# Mutating a nanobody against a nucleotidyltransferase domain-containing protein

The target is a nucleotidyltransferase domain-containing protein from Actinomycetota: MAPLTQLVLMSFGPPLVIAEEFEEIKGLEGLFIFGSWAARQSGQSGPSPRDIDVLVVGVVDRDTAYDAAIQSERRLGREVNVTIRTSQQWTNANDAFSMQVKESPQLKLL

The starting nanobody, numbered sequentially rather than by an antibody scheme: QVQLQESGGGLVQAGGSLRLSCAASGSSISNMLAGWYRQAPGKQREFVAISYGGQGVAAGSVKGRFTISRDNAKNTVYLQMNSLEPEDTAVYYCNVQNYLGEYWGQGTQVTVSA

This is the structural model for those sequences.
């Protein structure tokens, strides 16, 4: 890997921007990057993702979470899609979405 | 495979400082997200700070007092803790992860006396 590419990977990437915008949200119990972005970063082949999927776990105000996504989009130049689950939904993996994400590449931010 | 060893914990008076270290072995952590978490008795583990590349984010409750840093040449993550308060008493855990996996240290106790 070329030195310039390494510097880009080490600089202001999505993980820190998203963590900064979401970390003070009340009721937040978990924050994850998942989906095609996480899959590409883990080395799985596929189309270049246009957006970044973020999972918010907790009992949070939806408008506050969407506002954090909008601020993240402005800083990253990429769409940020938010999915919200309670801790019970996420821990128990009692829907197809939660099951699929738990078995897929992901990054836990908070 | 990465193994993490925390050090630097102990007993300190309120207002004091400590520096926690997390030495990684097995593989380089330079391309991984590194973090510190803590767990006080009877509470759930909570986020303290994370670092990726040369940047970091700290929890609001410790912002301005705690700073995460890392030295990739030594494969080590640090947490500088200043202006310590009794409510900072907890076991502090080091974590590193990438999109494929996550590794935790065993924890180091920090006790802040009044």
């Amino acid at each position: 890997m070329a030195p310039l590419t390494q510097l880009v990977l080490m600089s202001f990437g999505p993980p820190l921007v998203i963590a900064e915008e979401f970390e003070e949200i009340k009721g937040l119990e978990g924050l994850f990057i998942f989906g095609s972005w996480a899959a590409r970063q883990s080395g799985q082949s596929g189309p270049s993702p246009r957006d970044i999927d973020v999972l918010v776990v907790g009992v949070v105000d939806r408008d506050t979470a969407y506002d954090a996504a909008i601020q993240s989009e402005r800083r990253l130049g990429r769409e940020v899609n938010v999915t919200i689950r309670t801790s019970q939904q996420w821990t128990n993996a009692n829907d197809a979405f939660s099951m699929q994400v738990k078995e897929s590449p992901q990054l836990k931010l908070l | 495979q990465v193994q993490l060893q925390e050090s630097g914990g102990g007993l300190v008076q309120a207002g004091g400082s400590l520096r926690l270290s997390c030495a990684a072995s097995g593989s380089s952590i330079s391309n991984m997200l590194a973090g510190w978490y803590r767990q006080a008795p009877g509470k759930q583990r909570e986020f303290v700070a994370i670092s990726y590349g040369g940047q970091g984010v700290a929890a609001g409750s410790v912002k301005g007092r705690f700073t995460i840093s890392r030295d990739n040449a030594k494969n080590t993550v640090y947490l500088q803790m200043n202006s310590l308060e009794p409510e900072d008493t907890a076991v502090y855990y080091c974590n590193v992860q990438n999109y494929l996996g996550e590794y935790w240290g065993q924890g180091t106790q920090v006790t802040v006396s009044a």

All structures and binding outcomes here are computed predictions, not laboratory measurements.

## Step 1

Would Y52F be a step backward for this binder?

Yes, predicted binding worsens. In the starting design, our first baseline, Y52 of CDR2 rests against target L16. Phenylalanine lacks only the hydroxyl, yet the binder is no longer reliably placed. The contacts do not explain why.

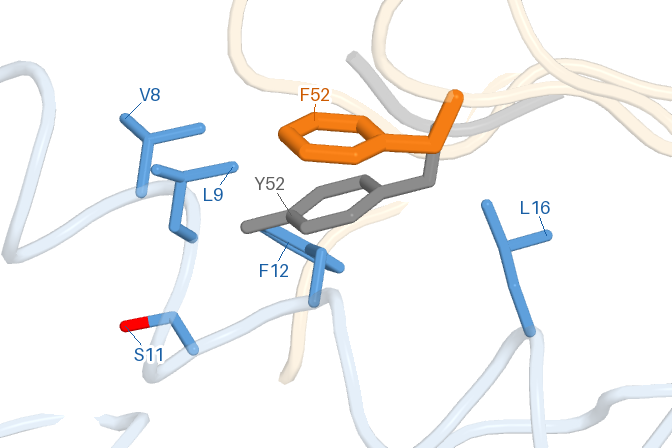
Y52F, with the old side chain gray, the new one orange, and target residues including F12 and L16 blue. Here and below, any dashes link polar atoms that lie close in one sampled model; the description keeps to bonds found in a majority of the models.

## Step 2

Could you tell me whether L33I, V57I, A59K and E102W together improve affinity?

No, predicted affinity drops. Binder L33 in CDR1 meets target L107 and L109, while CDR2's V57 meets target E20. Binder A59 grazes target E23, and E102 has no regular partner. The variant finds no convincing fit, and no single mutation can be blamed.

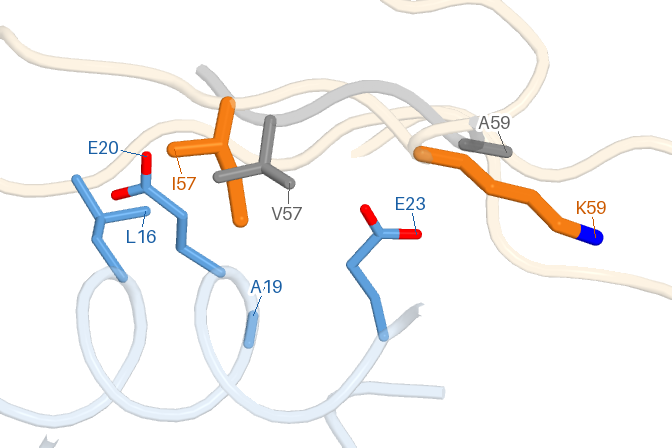
V57I and A59K beside target L16, A19, E20 and E23.

## Step 3

Does L100M retain, exceed or fall short of the baseline's binding?

It roughly retains it in the prediction and is not kept. Both side chains lie against target S42 from CDR3, suggesting that one hydrophobic group serves as well as the other.

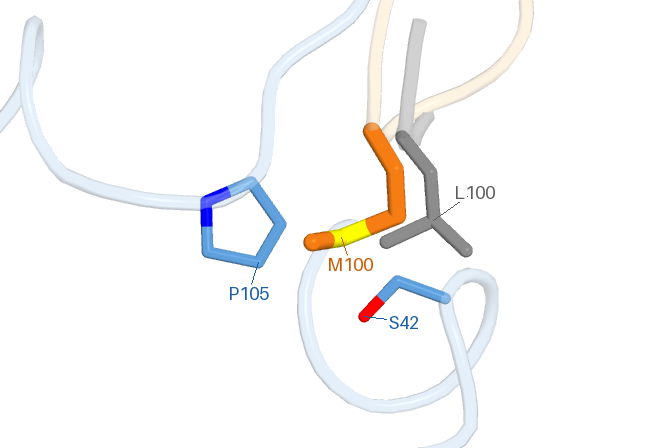
L100M beside target S42 and P105.

## Step 4

How does a variant with Y52K, G53T, G54W and A59V compare with the baseline in affinity?

It is predicted to fall short. Of these CDR2 residues, only Y52 has a firm contact, with target L16, and the variant's placement is uncertain. Losing the ring or two flexible glycines could be responsible.

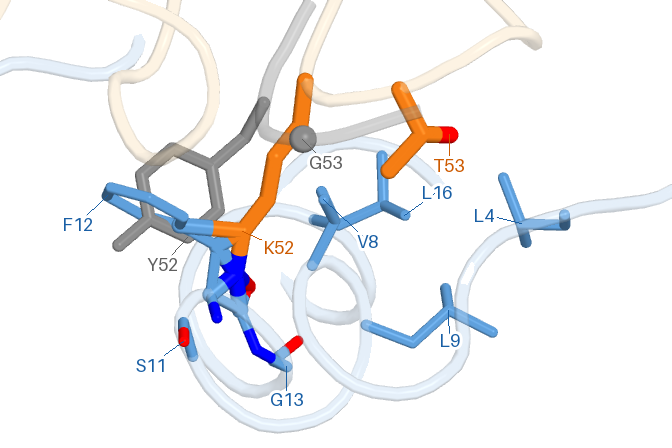
Y52K and G53T near target F12, G13 and L16.

## Step 5

Does Y99W reduce binding to the target?

Yes, it reduces modelled binding. Y99 in CDR3 nestles among target I33, A38, Q41, S42, Q106 and L107, bonding backbone to backbone with Q106. Tryptophan yields no dependable arrangement, perhaps because its larger ring system crowds this pocket.

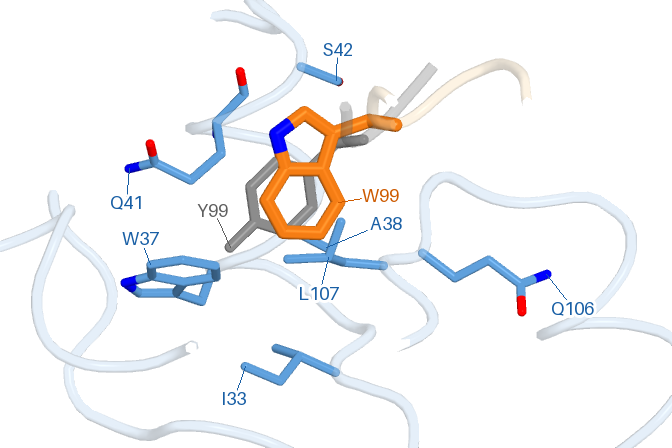
Y99W among target I33, A38, Q41, S42, Q106 and L107.

## Step 6

Would L33F set this binder back?

Yes, computed binding worsens. Binder L33 makes hydrophobic contact with target L107 and L109, whereas phenylalanine leaves the docking unclear. A rigid ring may fit these leucines less well than a branched chain.

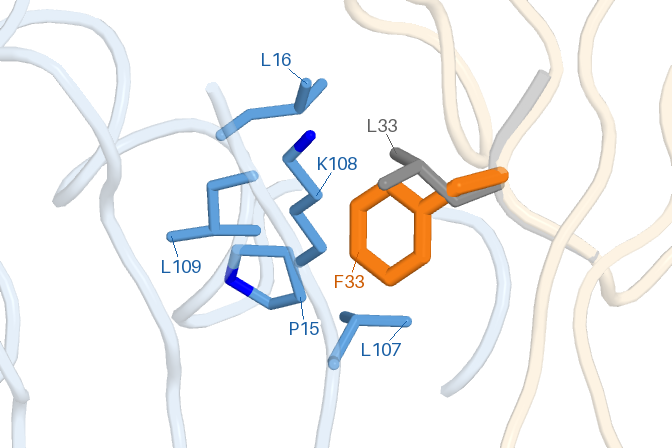
L33F, laid onto the earlier pose, near target L107 and L109.

## Step 7

Do L33F, I50Y, Y52V and A58G together improve affinity?

No, expected affinity drops. Binder L33 meets target L107 and L109, binder I50 and Y52 share target L16, and binder A58 skims target E23. Reshaping them leaves no trustworthy complex. L33F is unfavorable alone, but the others may contribute.

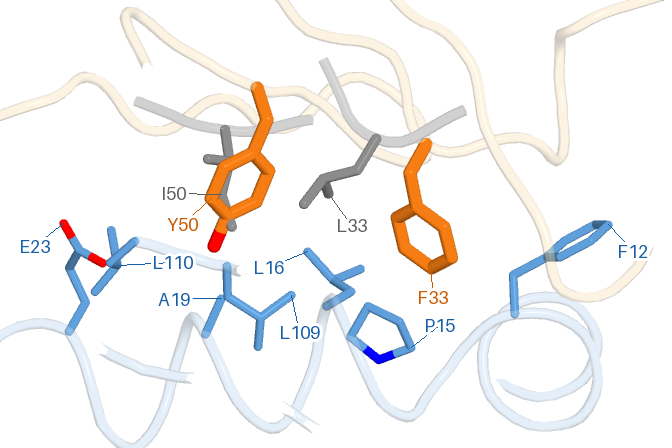
L33F and I50Y near target L16, A19 and L109.

## Step 8

Does Q97R retain, exceed or fall short of the baseline's binding?

It far exceeds it in the prediction and becomes the baseline. In CDR3, Q97 lies against target L107 and K108 and hydrogen-bonds to the K108 backbone. Arginine keeps these contacts and also bonds to the backbone of target L109, while framework Y37 gains contact with target L110. Arginine's reach and multiple hydrogen-bond donors probably suit this loop's backbone carbonyls.

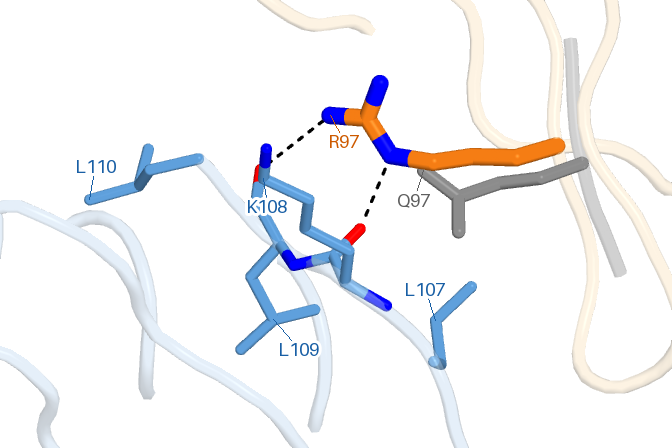
Q97R beside target L107, K108, L109 and L110.

## Step 9

How does I50E compare with the baseline in affinity?

It is predicted to fall far short. I50 in CDR2 presses against target L16, and with glutamate no clear binding mode emerges. Burying a charge against leucine is the likely cost.

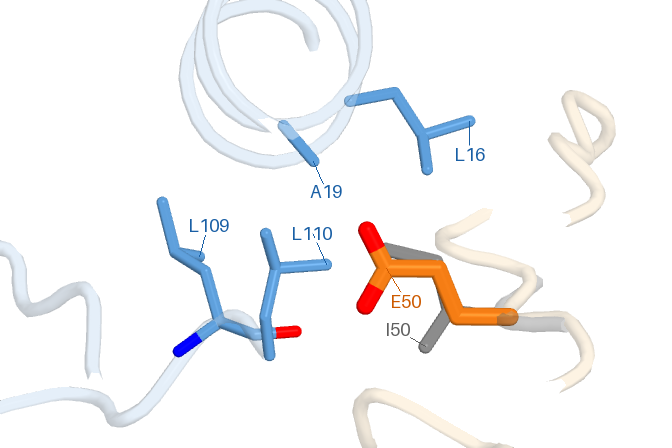
I50E, laid onto the earlier pose, near target L16, A19 and L110.

## Step 10

Do I50W, R97G, Y99P and E102Q together reduce binding?

Yes, predicted binding falls sharply. Tryptophan adds bulk beside target L16, glycine removes the side chain bonding to target K108 and L109, and proline replaces the pocket-filling tyrosine. Binder E102 has no stable contact to lose. The variant cannot be placed reliably, and the causes are inseparable.

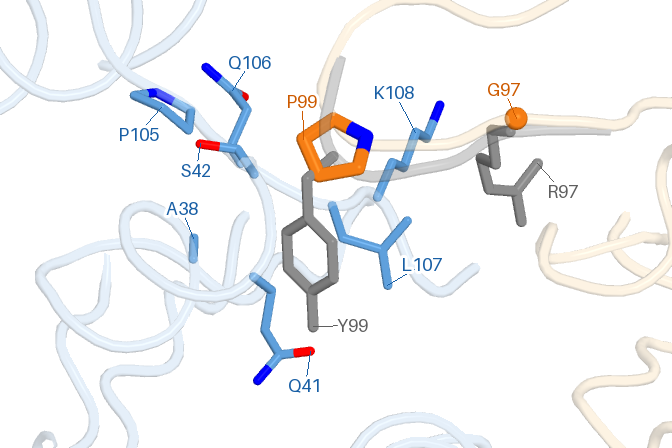
Y99P and R97G, laid onto the earlier pose, near target Q41, L107 and K108.

## Step 11

Would L33E be a step backward?

Yes, modelled binding worsens greatly. Binder L33 leans on target L107, and glutamate leaves the complex unresolved. As at binder position 50, a hydrophobic contact seems a poor home for a carboxylate.

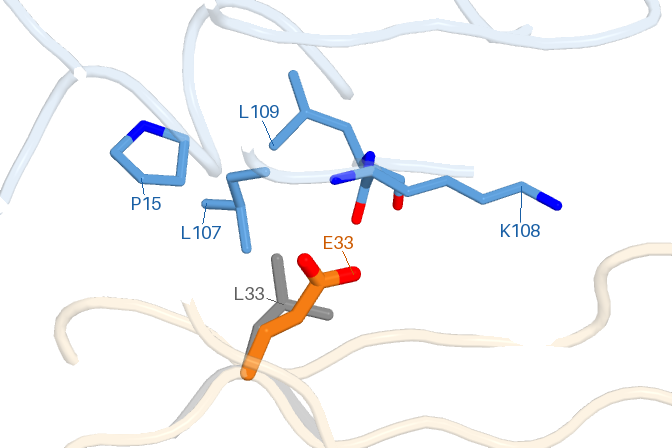
L33E, laid onto the earlier pose, near target P15, L107 and L109.

## Step 12

Could you tell me whether S28D, R97Q, Y99F and E102A together improve affinity?

No, predicted affinity drops steeply. Restoring glutamine loses the bond to target L109, and binder F99 trades target I33 for P105. Binder positions 28 and 102 stay unengaged. Binder Y37 and L100 lose target L110 and S42 respectively, and framework K63 loses its salt bridge to target E23. Reversing step 8 plausibly matters, though it is not isolated here.

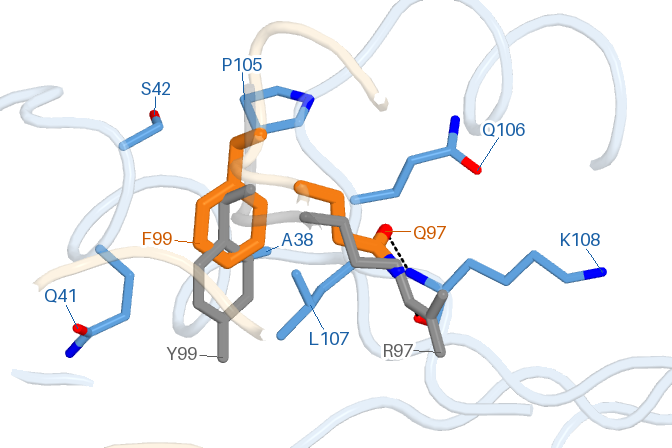
Y99F and R97Q near target S42, P105, L107 and K108.

## Step 13

Does V57P retain, exceed or fall short of the baseline's binding?

It falls short in the prediction. This CDR2 position shifts from target E20 to E23, and binder Y52 gains target A19 and a bond to the target L109 backbone. However, binder I50, K63 and Y99 lose target L16, E23 and I33 respectively. Proline's constrained backbone may shift the whole fit.

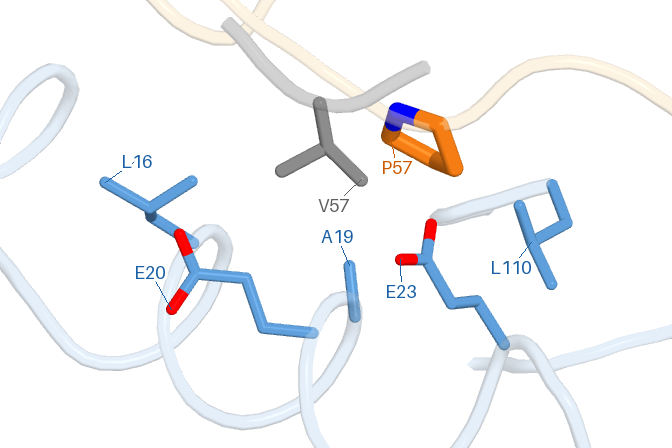
V57P near target L16, E20 and E23.

## Step 14

How does L100P compare with the baseline in affinity?

It is predicted to outperform the baseline and replaces it. Proline gives up target S42, but binder F47, I50 and Y52 gain target E23, A19 and W37 respectively. Meanwhile binder K63, R97 and Y99 lose their links to target E23, L109 and I33. This exchange does not clearly explain the gain, though proline may stiffen CDR3 usefully.

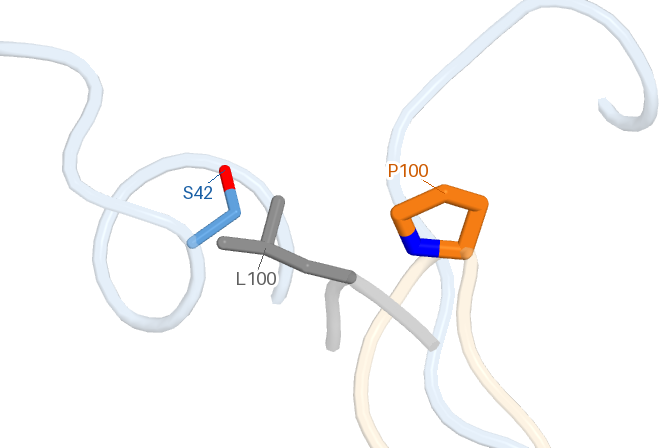
L100P beside target S42.

## Step 15

Does S51N reduce binding?

No, computed binding holds, and the baseline stays. S51 in CDR2 only brushes target L16, and asparagine has no lasting partner. Binder Y52 gains target F12 as binder Q55 and V57 lose it, with Q55 moving to target L16. These shifts appear to cancel.

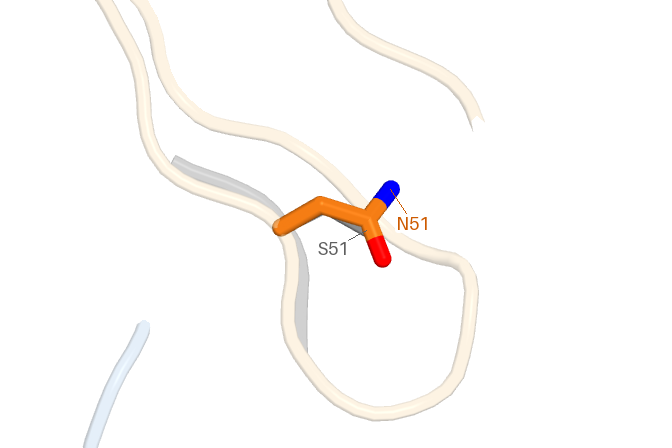
S51N, with no target residue close enough to be drawn.

## Step 16

Would N31D, G53F, G56Q and P100N together be a step backward?

No, they are a predicted step forward and make the new baseline. F53 in CDR2 reaches target F12, where glycine has no regular contact. Binder D31 loses a faint touch on target Q41, while binder Q56 and N100 only graze target L16 and S42 respectively.

Binder Y52 also gains target F12, binder Q55 bonds to that residue's backbone, and binder L33 reaches target L16, although the contacts gained in step 14 disappear. Aromatic packing around target F12 is a plausible cause, but no mutation is tested alone.

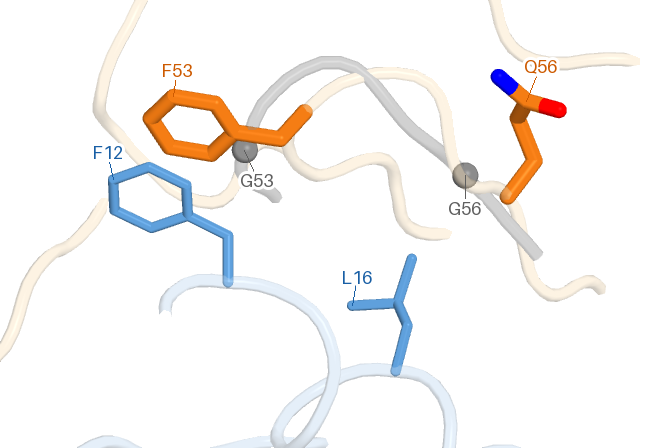
G53F and G56Q beside target F12 and L16.

## Step 17

Do Y52W, R97K, Y99H and E102N together improve affinity?

No, expected affinity drops greatly. In the baseline, binder Y52 covers target F12, P15 and L16, and binder E102 forms a salt bridge with target K108. The mutations enlarge that ring, remove that charge, shorten the backbone-binding side chain and shrink the pocket ring. No credible fit remains, and any of them could contribute.

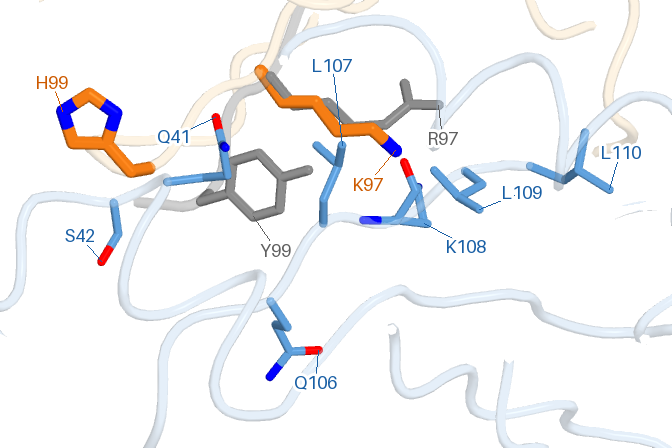
Y99H and R97K, laid onto the earlier pose, near target Q106, K108 and L109.

## Step 18

Does a variant with R97H, Y99S, N100L and E102W retain, exceed or fall short of the baseline's binding?

It falls far short in the prediction. The binder sits differently, with these CDR3 residues leaving the pocket and the target's K108 loop. Binder H97 meets target M10, binder S99 grazes target S48, and binder L100 bonds to the S48 backbone. Binder W102 engages target R40 and G46. Losing both the arginine and the tyrosine probably helps release the original grip.

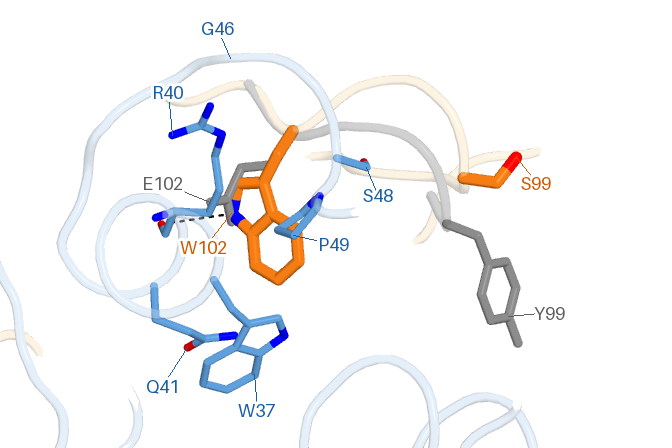
Y99S and E102W, with the old binder laid onto the new pose, near target R40, G46 and S48.

## What does this target want from a binder?

The best design comes from step 16 and is predicted to bind far better than the start, differing from it by N31D, G53F, G56Q, Q97R and L100N: QVQLQESGGGLVQAGGSLRLSCAASGSSISDMLAGWYRQAPGKQREFVAISYFGQQVAAGSVKGRFTISRDNAKNTVYLQMNSLEPEDTAVYYCNVRNYNGEYWGQGTQVTVSA

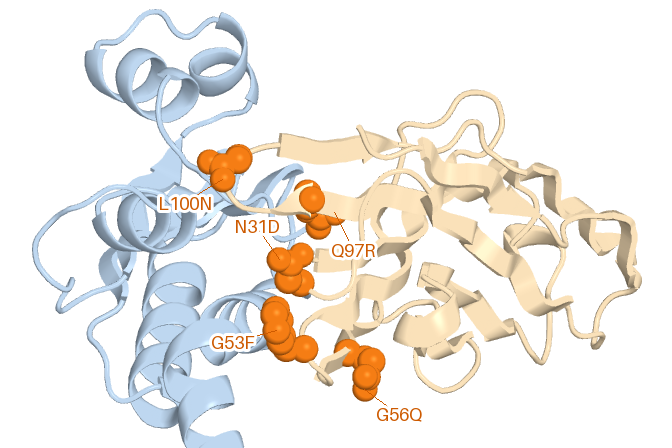
The final complex, with the target pale blue, the binder pale orange, and side chains that differ from the start as orange spheres.

In CDR3, the predictions favor arginine at 97, bonding to the backbone of target K108 and L109, and tyrosine at 99, filling the pocket around target A38, Q41 and L107. They also favor a hydrophobic cover for target F12 and L16, formed by binder L33, I50, Y52, F53 and V57, though F53's own contribution is untested. Framework Y37 and F47 meet target L110, while binder K63 and E102 pair with the opposite charges of target E23 and K108.

Binder positions 51 and 100 tolerate the changes tried. The predictions disfavor glutamate at 33 or 50, phenylalanine at 33 or 52, proline at 57, tryptophan at 99, and replacing R97 and Y99 together.